Engineer: The target is an ArsR family DNA-binding transcriptional regulator from Actinomycetes: MGTVASLDGCADPAAHPEKVRLATENAPGAEELSRVSAIFKLLGDPTRTRLLYALLEAGELCVCDLAAATGTAEATVSQSLRMLRASAVVSGRREGRNVFYRLSDSHVRLLLDVTREHITHHAAAEPQPGAAR

The starting antibody Fv, numbered sequentially along each chain, is: VH: EVHLVESGGGLVQPGRSLRLSCAASGFTFSDYDMHWVRQAPGKGLEWVSDITPESKYIGYADSVKGRFTVSRDNAKNSLYLQMNSLRGEDTAIYYCAKAQTDPEQPEDIYMDVWGQGTTVTVSS VL: DIQMTQSPILLSASVGDRVTITCRASQSIVDNVNWYQQRTNGSPRLLIYAASKLHSGVPSRFSGSGSGTDFTLTINSLQPDDEADYYCQQEYHSKEVTFGAGTRLEIK

Structure prediction before any mutation:
């Protein structure tokens, strides 16, 4: 058993079988996990994030207004919004030659708000004993 | 089954006026943006004007601004183009066209149905 | 205004050939390009929208590609009925609609 004998309880079986069972039984399916991961990957882009926070503040904007508000080229804005709309993060409506975009629902707004609150809380709370590591 | 039929073309002198009509059938006319596009003899297509379902947004090519007025009567399924101060360069076949969009892909817009055209000749 | 520069102006090819028509926008328009066919004495007919999407009822030998400023219409295995004029058209956000000057395709 030696010095490694203390690891037998960690090797097999699980230390807390009921917690492992609960986590396994309530795990999201592969399709749901794929969709969740894709949303976070989509939101991981600074240009797309900048557009989303502009929409959060203004409600609804067209491509040229978003370009002006964010200092981003119109073609880049247009392409980013198509990606965000395709993933249902924003919705769009056409009026004539203009397409107006908004955050698709309150869950997207909540995600953006919570993320900003988290960043603000983390910055304000640093350094916490043991937290920053 | 979807049909657009232009009418009202003819021979007119410069400086005069003419009103074109486009009769729509086979679709819910009041749901769609409509366009006027013209084609001078031996030349390419030139966009003239568009109009939204409730006429909230209207566009004109620079070449016709101030002289042409687009309108629609949704109760009559009809699109109109009032052409004032006509010039020789307005001589063309005038087409009306229906715009198609997809609410799920609002960036995509295209003219999916065209009429047969009506000929306007402006000659001194 | 966004200018659409189309080339070639005239194209002559044989049945069965693969032909390519190009269109260049004066500024980036992402994929807001449509392609139309007009046969002699006919009205324009939509072929391709959003640069690459095939309109319903259009034969699959027609395809579109491109993004930004450079766009291409390709006809694989040319048929006699493909003799026509071809136009690219942009409908970029908030801008006037403009067409290319056209390409006349003649079948030998």
């Amino acid at each position: 058993m030696g010095t490694v004998a203390s690891l037998d309880g960690c090797a097999d079986p699980a230390a807390h079988p009921e917690k492992v069972r609960l986590a396994t039984e309530n795990a999201p399916g592969a399709e749901e996990l794929s969709r969740v991961s894709a949303i976070f990957k989509l939101l991981g882009d600074p240009t797309r994030t900048r557009l989303l926070y502009a929409l959060l503040e203004a409600g609804e904007l067209c491509v040229c207004d978003l370009a002006a508000a964010t200092g981003t080229a119109e073609a880049t804005v247009s392409q980013s919004l198509r990606m965000l709309r395709a993933s249902a993060v924003v919705s769009g409506r056409r009026e004539g030659r203009n397409v107006f975009y908004r955050l698709s629902d309150s869950h997207v707004r909540l995600l953006l708000d919570v993320t900003r609150e988290h960043i603000t809380h983390h910055a304000a709370a640093e350094p916490q004993p043991g937290a920053a590591r | 089954e979807v049909h657009l039929v232009e009418s009202g073309g003819g021979l007119v002198q410069p400086g005069r006026s003419l009103r074109l009509s486009c009769a729509a059938s086979g679709f819910t006319f009041s749901d769609y943006d409509m366009h006027w596009v013209r084609q001078a003899p031996g030349k390419g297509l030139e966009w003239v004007s568009d109009i939204t379902p409730e006429s909230k947004y209207i566009g004109y090519a620079d070449s016709v601004k101030g002289r042409f007025t687009v309108s629609r009567d949704n109760a009559k399924n009809s699109l109109y183009l009032q052409m004032n101060s006509l010039r020789g360069e307005d001589t063309a076949i005038y087409y009306c066209a229906k715009a198609q969009t997809d609410p799920e892909q609002p960036e995509d817009i295209y003219m999916d149905v065209w009429g047969q055209g009506t000929t306007v000749t402006v000659s001194s | 205004d966004i200018q659409m520069t189309q080339s070639p102006i005239l194209l002559s090819a044989s049945v069965g050939d693969r032909v390519t028509i190009t269109c260049r926008a004066s500024q980036s328009i992402v994929d807001n390009v449509n392609w139309y066919q007009q046969r002699t004495n006919g009205s324009p007919r939509l072929l391709i929208y959003a640069a690459s999407k095939l309109h319903s009822g259009v034969p699959s030998r027609f395809s579109g590609s491109g993004s930004g400023t450079d766009f291409t219409l390709t006809i694989n295995s040319l048929q006699p009925d493909d003799e026509a004029d071809y136009y690219c058209q942009q409908e970029y956000h908030s801008k006037e609609v403009t067409f290319g000057a056209g390409t006349r395709l003649e079948i030998k």

Analyst: Every structure and binding outcome here is computed rather than measured.

Engineer: VH Pro106, in CDR-H3, rests against the target's Arg85, Gly92, Arg93 and Val99, and its backbone hydrogen-bonds to Arg94. Would P106E outcompete the starting design?

Analyst: No, it is predicted to lose. Glutamate has no reliably placed pose, so the reason is uncertain, but proline's rigid ring may shape the loop to fit here.

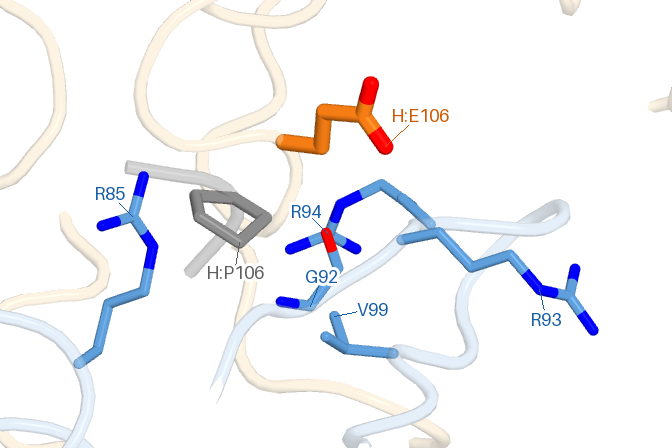
VH P106E near target Arg85, Gly92, Arg94 and Val99, with the old side chain gray, the new one orange and target residues blue. In every panel, a dashed line is a polar contact in that particular model; only those that persist from model to model count as bonds in the text.

Engineer: VH Glu107 salt-bridges target Arg85, hydrogen-bonds to Tyr101 and Arg94, and touches Arg82. What verdict would you give E107Q?

Analyst: Unfavourable; predicted binding goes down. Glutamine only grazes the site, and VL Asn32 loses its hydrogen bond to target Arg82. Since the two side chains are similar in size, the negative charge probably matters.

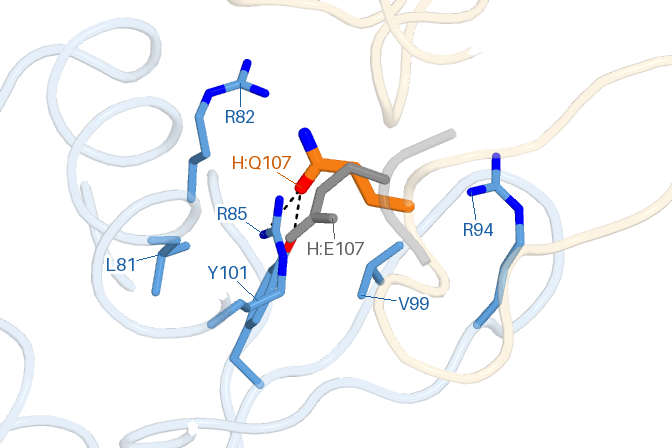
VH E107Q among target Arg82, Arg85, Arg94 and Tyr101.

Engineer: VH Glu104 hydrogen-bonds to target Arg85 through its backbone. What is the expected outcome of E104L?

Analyst: Binding is expected to be unchanged. Leucine keeps that bond, which presumably needs no particular side chain. The starting design remains the incumbent.

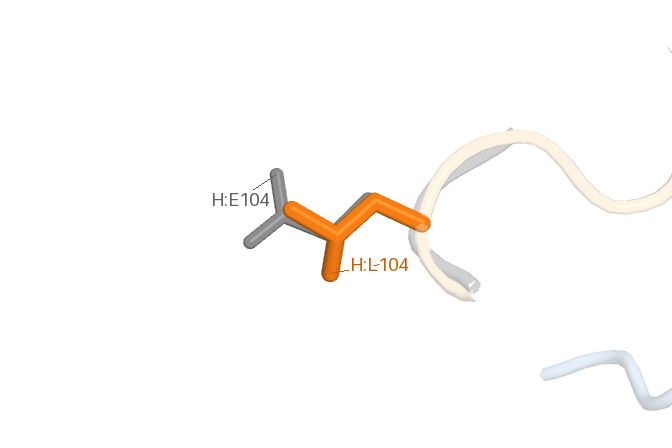
VH E104L, with no target residue close enough to draw.

Engineer: VH Thr101 skims target Arg94, while VH Ile109 lies against it. Does T101V with I109M weaken the interaction?

Analyst: No, the modelled interaction tightens, and this design becomes the incumbent. Both new residues press against Arg94. Salt bridges appear from VH Asp108 to target Arg82 and from VL Glu91 to Arg94, while VH Pro106 leaves target Arg93. Nonpolar packing and added charge pairing may both help, but neither change can be credited alone.

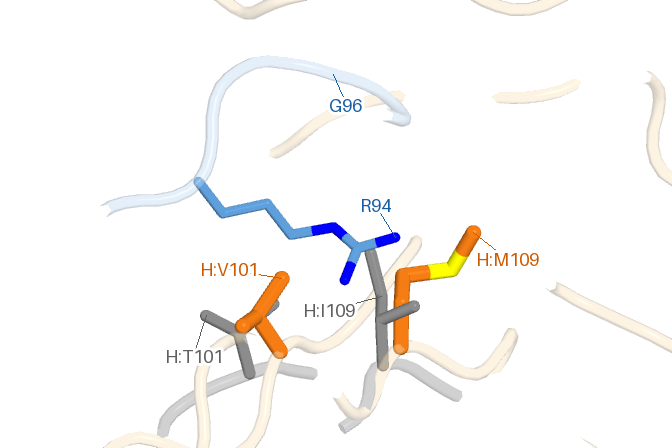
VH T101V and I109M beside target Arg94 and Gly96.

Engineer: In CDR-L3, VL Glu91 pairs with target Arg94, and VL Lys95 with target Glu74. If we introduce E91D and K95Q, should we expect improvement?

Analyst: No, expect no meaningful difference, so the incumbent stays. Both salt bridges go, though Gln95 keeps a backbone hydrogen bond to target Arg97 and VH Pro106 regains target Arg93. These bridges may contribute little overall.

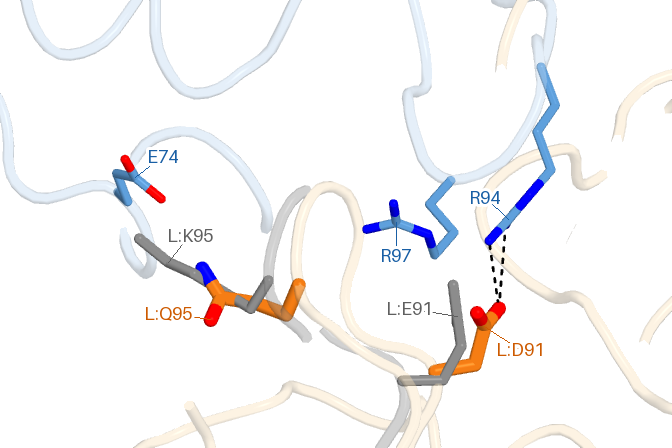
VL E91D and K95Q near target Glu74, Arg94 and Arg97.

Engineer: VH Tyr57, in CDR-H2, leans on target Glu95. Does Y57W improve recognition?

Analyst: No; predicted recognition is unaffected. Tryptophan keeps the contact and adds a hydrogen bond to Glu95, which perhaps only replaces one with water.

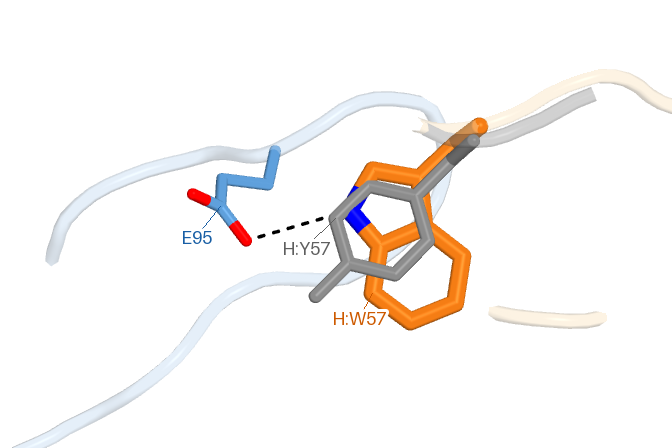
VH Y57W beside target Glu95.

Engineer: VL His93 touches target Val63. Would H93F outcompete the incumbent?

Analyst: Plausibly not; they are predicted to be evenly matched. Phenylalanine reaches target Val99 as well as Val63, but the extra nonpolar contact seems to add little.

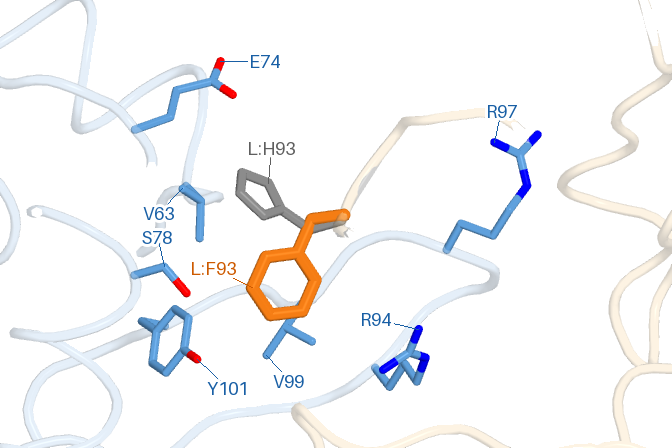
VL H93F near target Val63 and Val99.

Engineer: VH Tyr57 meets target Glu95, and VH Pro106 sits against target Arg85, Gly92 and Val99. What is your verdict on Y57N with P106N?

Analyst: Unfavourable; computed binding falls. Asn57 hardly reaches Glu95, and Asn106 trades proline's packing for a hydrogen bond to the Gly92 backbone. Losing proline could explain both this and P106E, but losing the aromatic ring may also count.

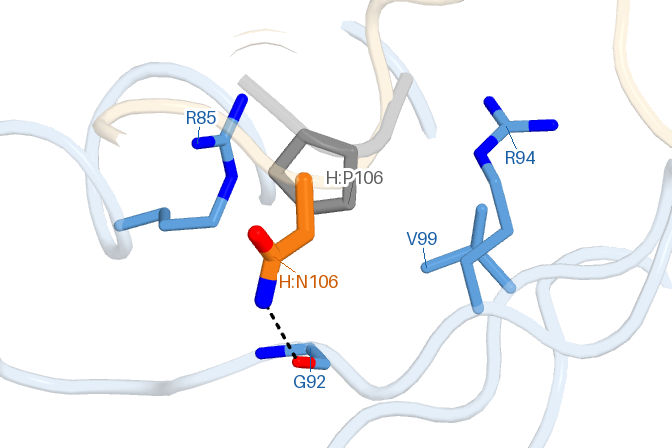
VH P106N among target Arg85, Gly92, Arg94 and Val99.

Engineer: VH Thr52, in CDR-H2, just brushes target Glu95 and Gly96. What outcome do you expect from T52F?

Analyst: I expect diminished binding. Phenylalanine settles against Gly96, but VL Ser94 loses a backbone hydrogen bond to target Arg97. The bulky ring may crowd this target loop.

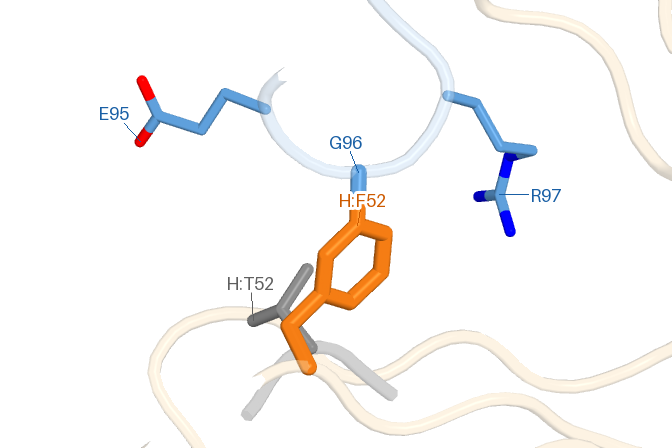
VH T52F beside target Glu95, Gly96 and Arg97.

Engineer: Back at VH Tyr57, against target Glu95, does Y57F weaken the interaction?

Analyst: No, the modelled interaction is essentially unaffected. Phenylalanine holds the same contact. Together with tryptophan, this suggests an aromatic ring suffices without the hydroxyl.

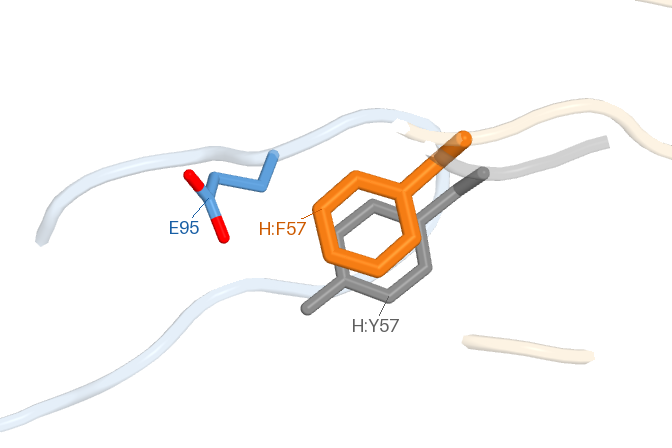
VH Y57F beside target Glu95.

Engineer: VL His93 still contacts target Val63. Should we expect H93V to improve the binder?

Analyst: No, expect much the same binding. Valine keeps that contact, so a ring seems unnecessary. VL Ser94 loses a bond to target Arg97 here too, so that loss alone probably doesn't explain T52F.

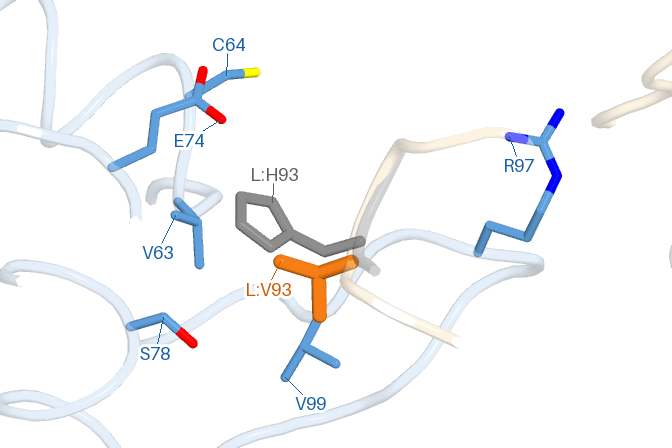
VL H93V near target Val63, Arg97 and Val99.

Engineer: VL Asp31, in CDR-L1, salt-bridges target Arg82. Does D31Q confer improved recognition?

Analyst: Yes, predicted recognition improves, and the change joins the incumbent. Glutamine lies along Arg82 without the bridge, and VL Val30 loses contact with that arginine. The contacts don't readily explain the gain; perhaps a neutral amide is easier to bury when VH Asp108 already supplies a countercharge.

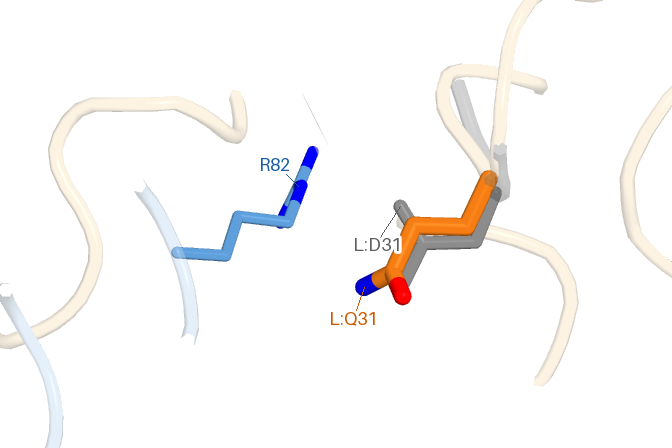
VL D31Q beside target Arg82.

Engineer: In the incumbent, VL Tyr92 only grazes Glu74, Ala75 and Ser78 on a target helix. Would Y92F outcompete it?

Analyst: Yes, it is predicted to, and it becomes the incumbent. Phenylalanine nestles against all three residues. Removing the hydroxyl probably lets the ring sit closer to the helix.

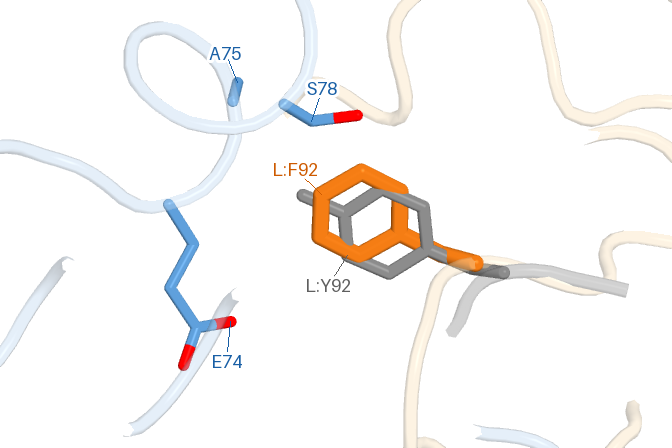
VL Y92F beside target Glu74, Ala75 and Ser78.

Engineer: VH Asp50 touches and salt-bridges target Arg97, while VL Phe92 covers that helix. What verdict would you give D50S with F92H?

Analyst: Very unfavourable; predicted binding drops sharply. Ser50 makes no stable target contact, His92 merely brushes target Glu74 and Arg97, and several CDR-H3 contacts rearrange. Losing the charge pair, the helix packing or both could be responsible.

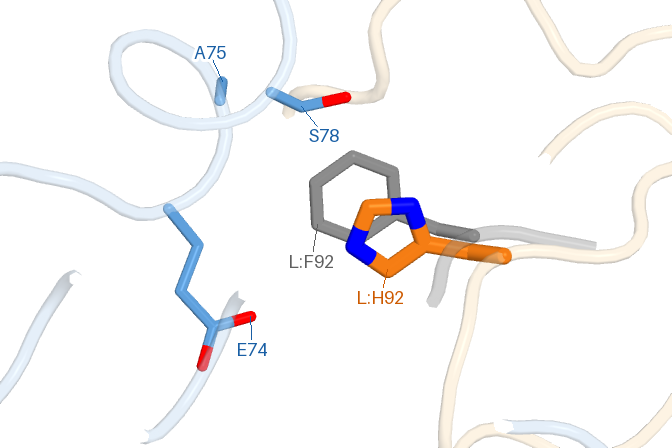
VL F92H beside target Glu74, Ala75 and Ser78.

Engineer: Which design is best overall?

Analyst: The one carrying VH T101V and I109M with VL D31Q and Y92F. It is predicted to bind far better than the start, with moderate confidence in the modelled interface.

Its sequence is: VH: EVHLVESGGGLVQPGRSLRLSCAASGFTFSDYDMHWVRQAPGKGLEWVSDITPESKYIGYADSVKGRFTVSRDNAKNSLYLQMNSLRGEDTAIYYCAKAQVDPEQPEDMYMDVWGQGTTVTVSS VL: DIQMTQSPILLSASVGDRVTITCRASQSIVQNVNWYQQRTNGSPRLLIYAASKLHSGVPSRFSGSGSGTDFTLTINSLQPDDEADYYCQQEFHSKEVTFGAGTRLEIK

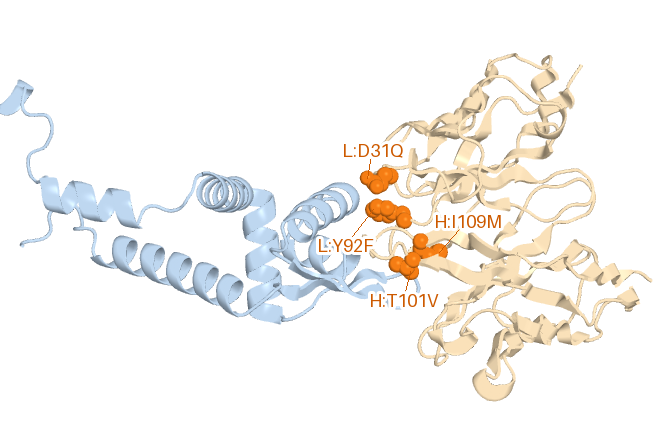
The final complex, with the target pale blue, the binder pale orange and side chains that differ from the start as orange spheres.

Engineer: What does this target want from a binder?

Analyst: The predictions favour selected acids and close packing around its arginines. In CDR-H3, that means rigid Pro106, acidic Glu107 facing target Arg85, and the nonpolar pair Val101 and Met109 against target Arg94. In VL, they favour neutral Gln31 along target Arg82 and a nonpolar ring at 92 against the helix. VH Asp50, opposite target Arg97, looks worth keeping, though its effect is never isolated.

There is latitude at VH 104, at VL 91, 93 and 95, and among aromatics at VH 57. The predictions argue against replacing VH Pro106, neutralising VH Glu107, putting a bulky ring at VH 52, or giving up VH Asp50 and VL Phe92 together.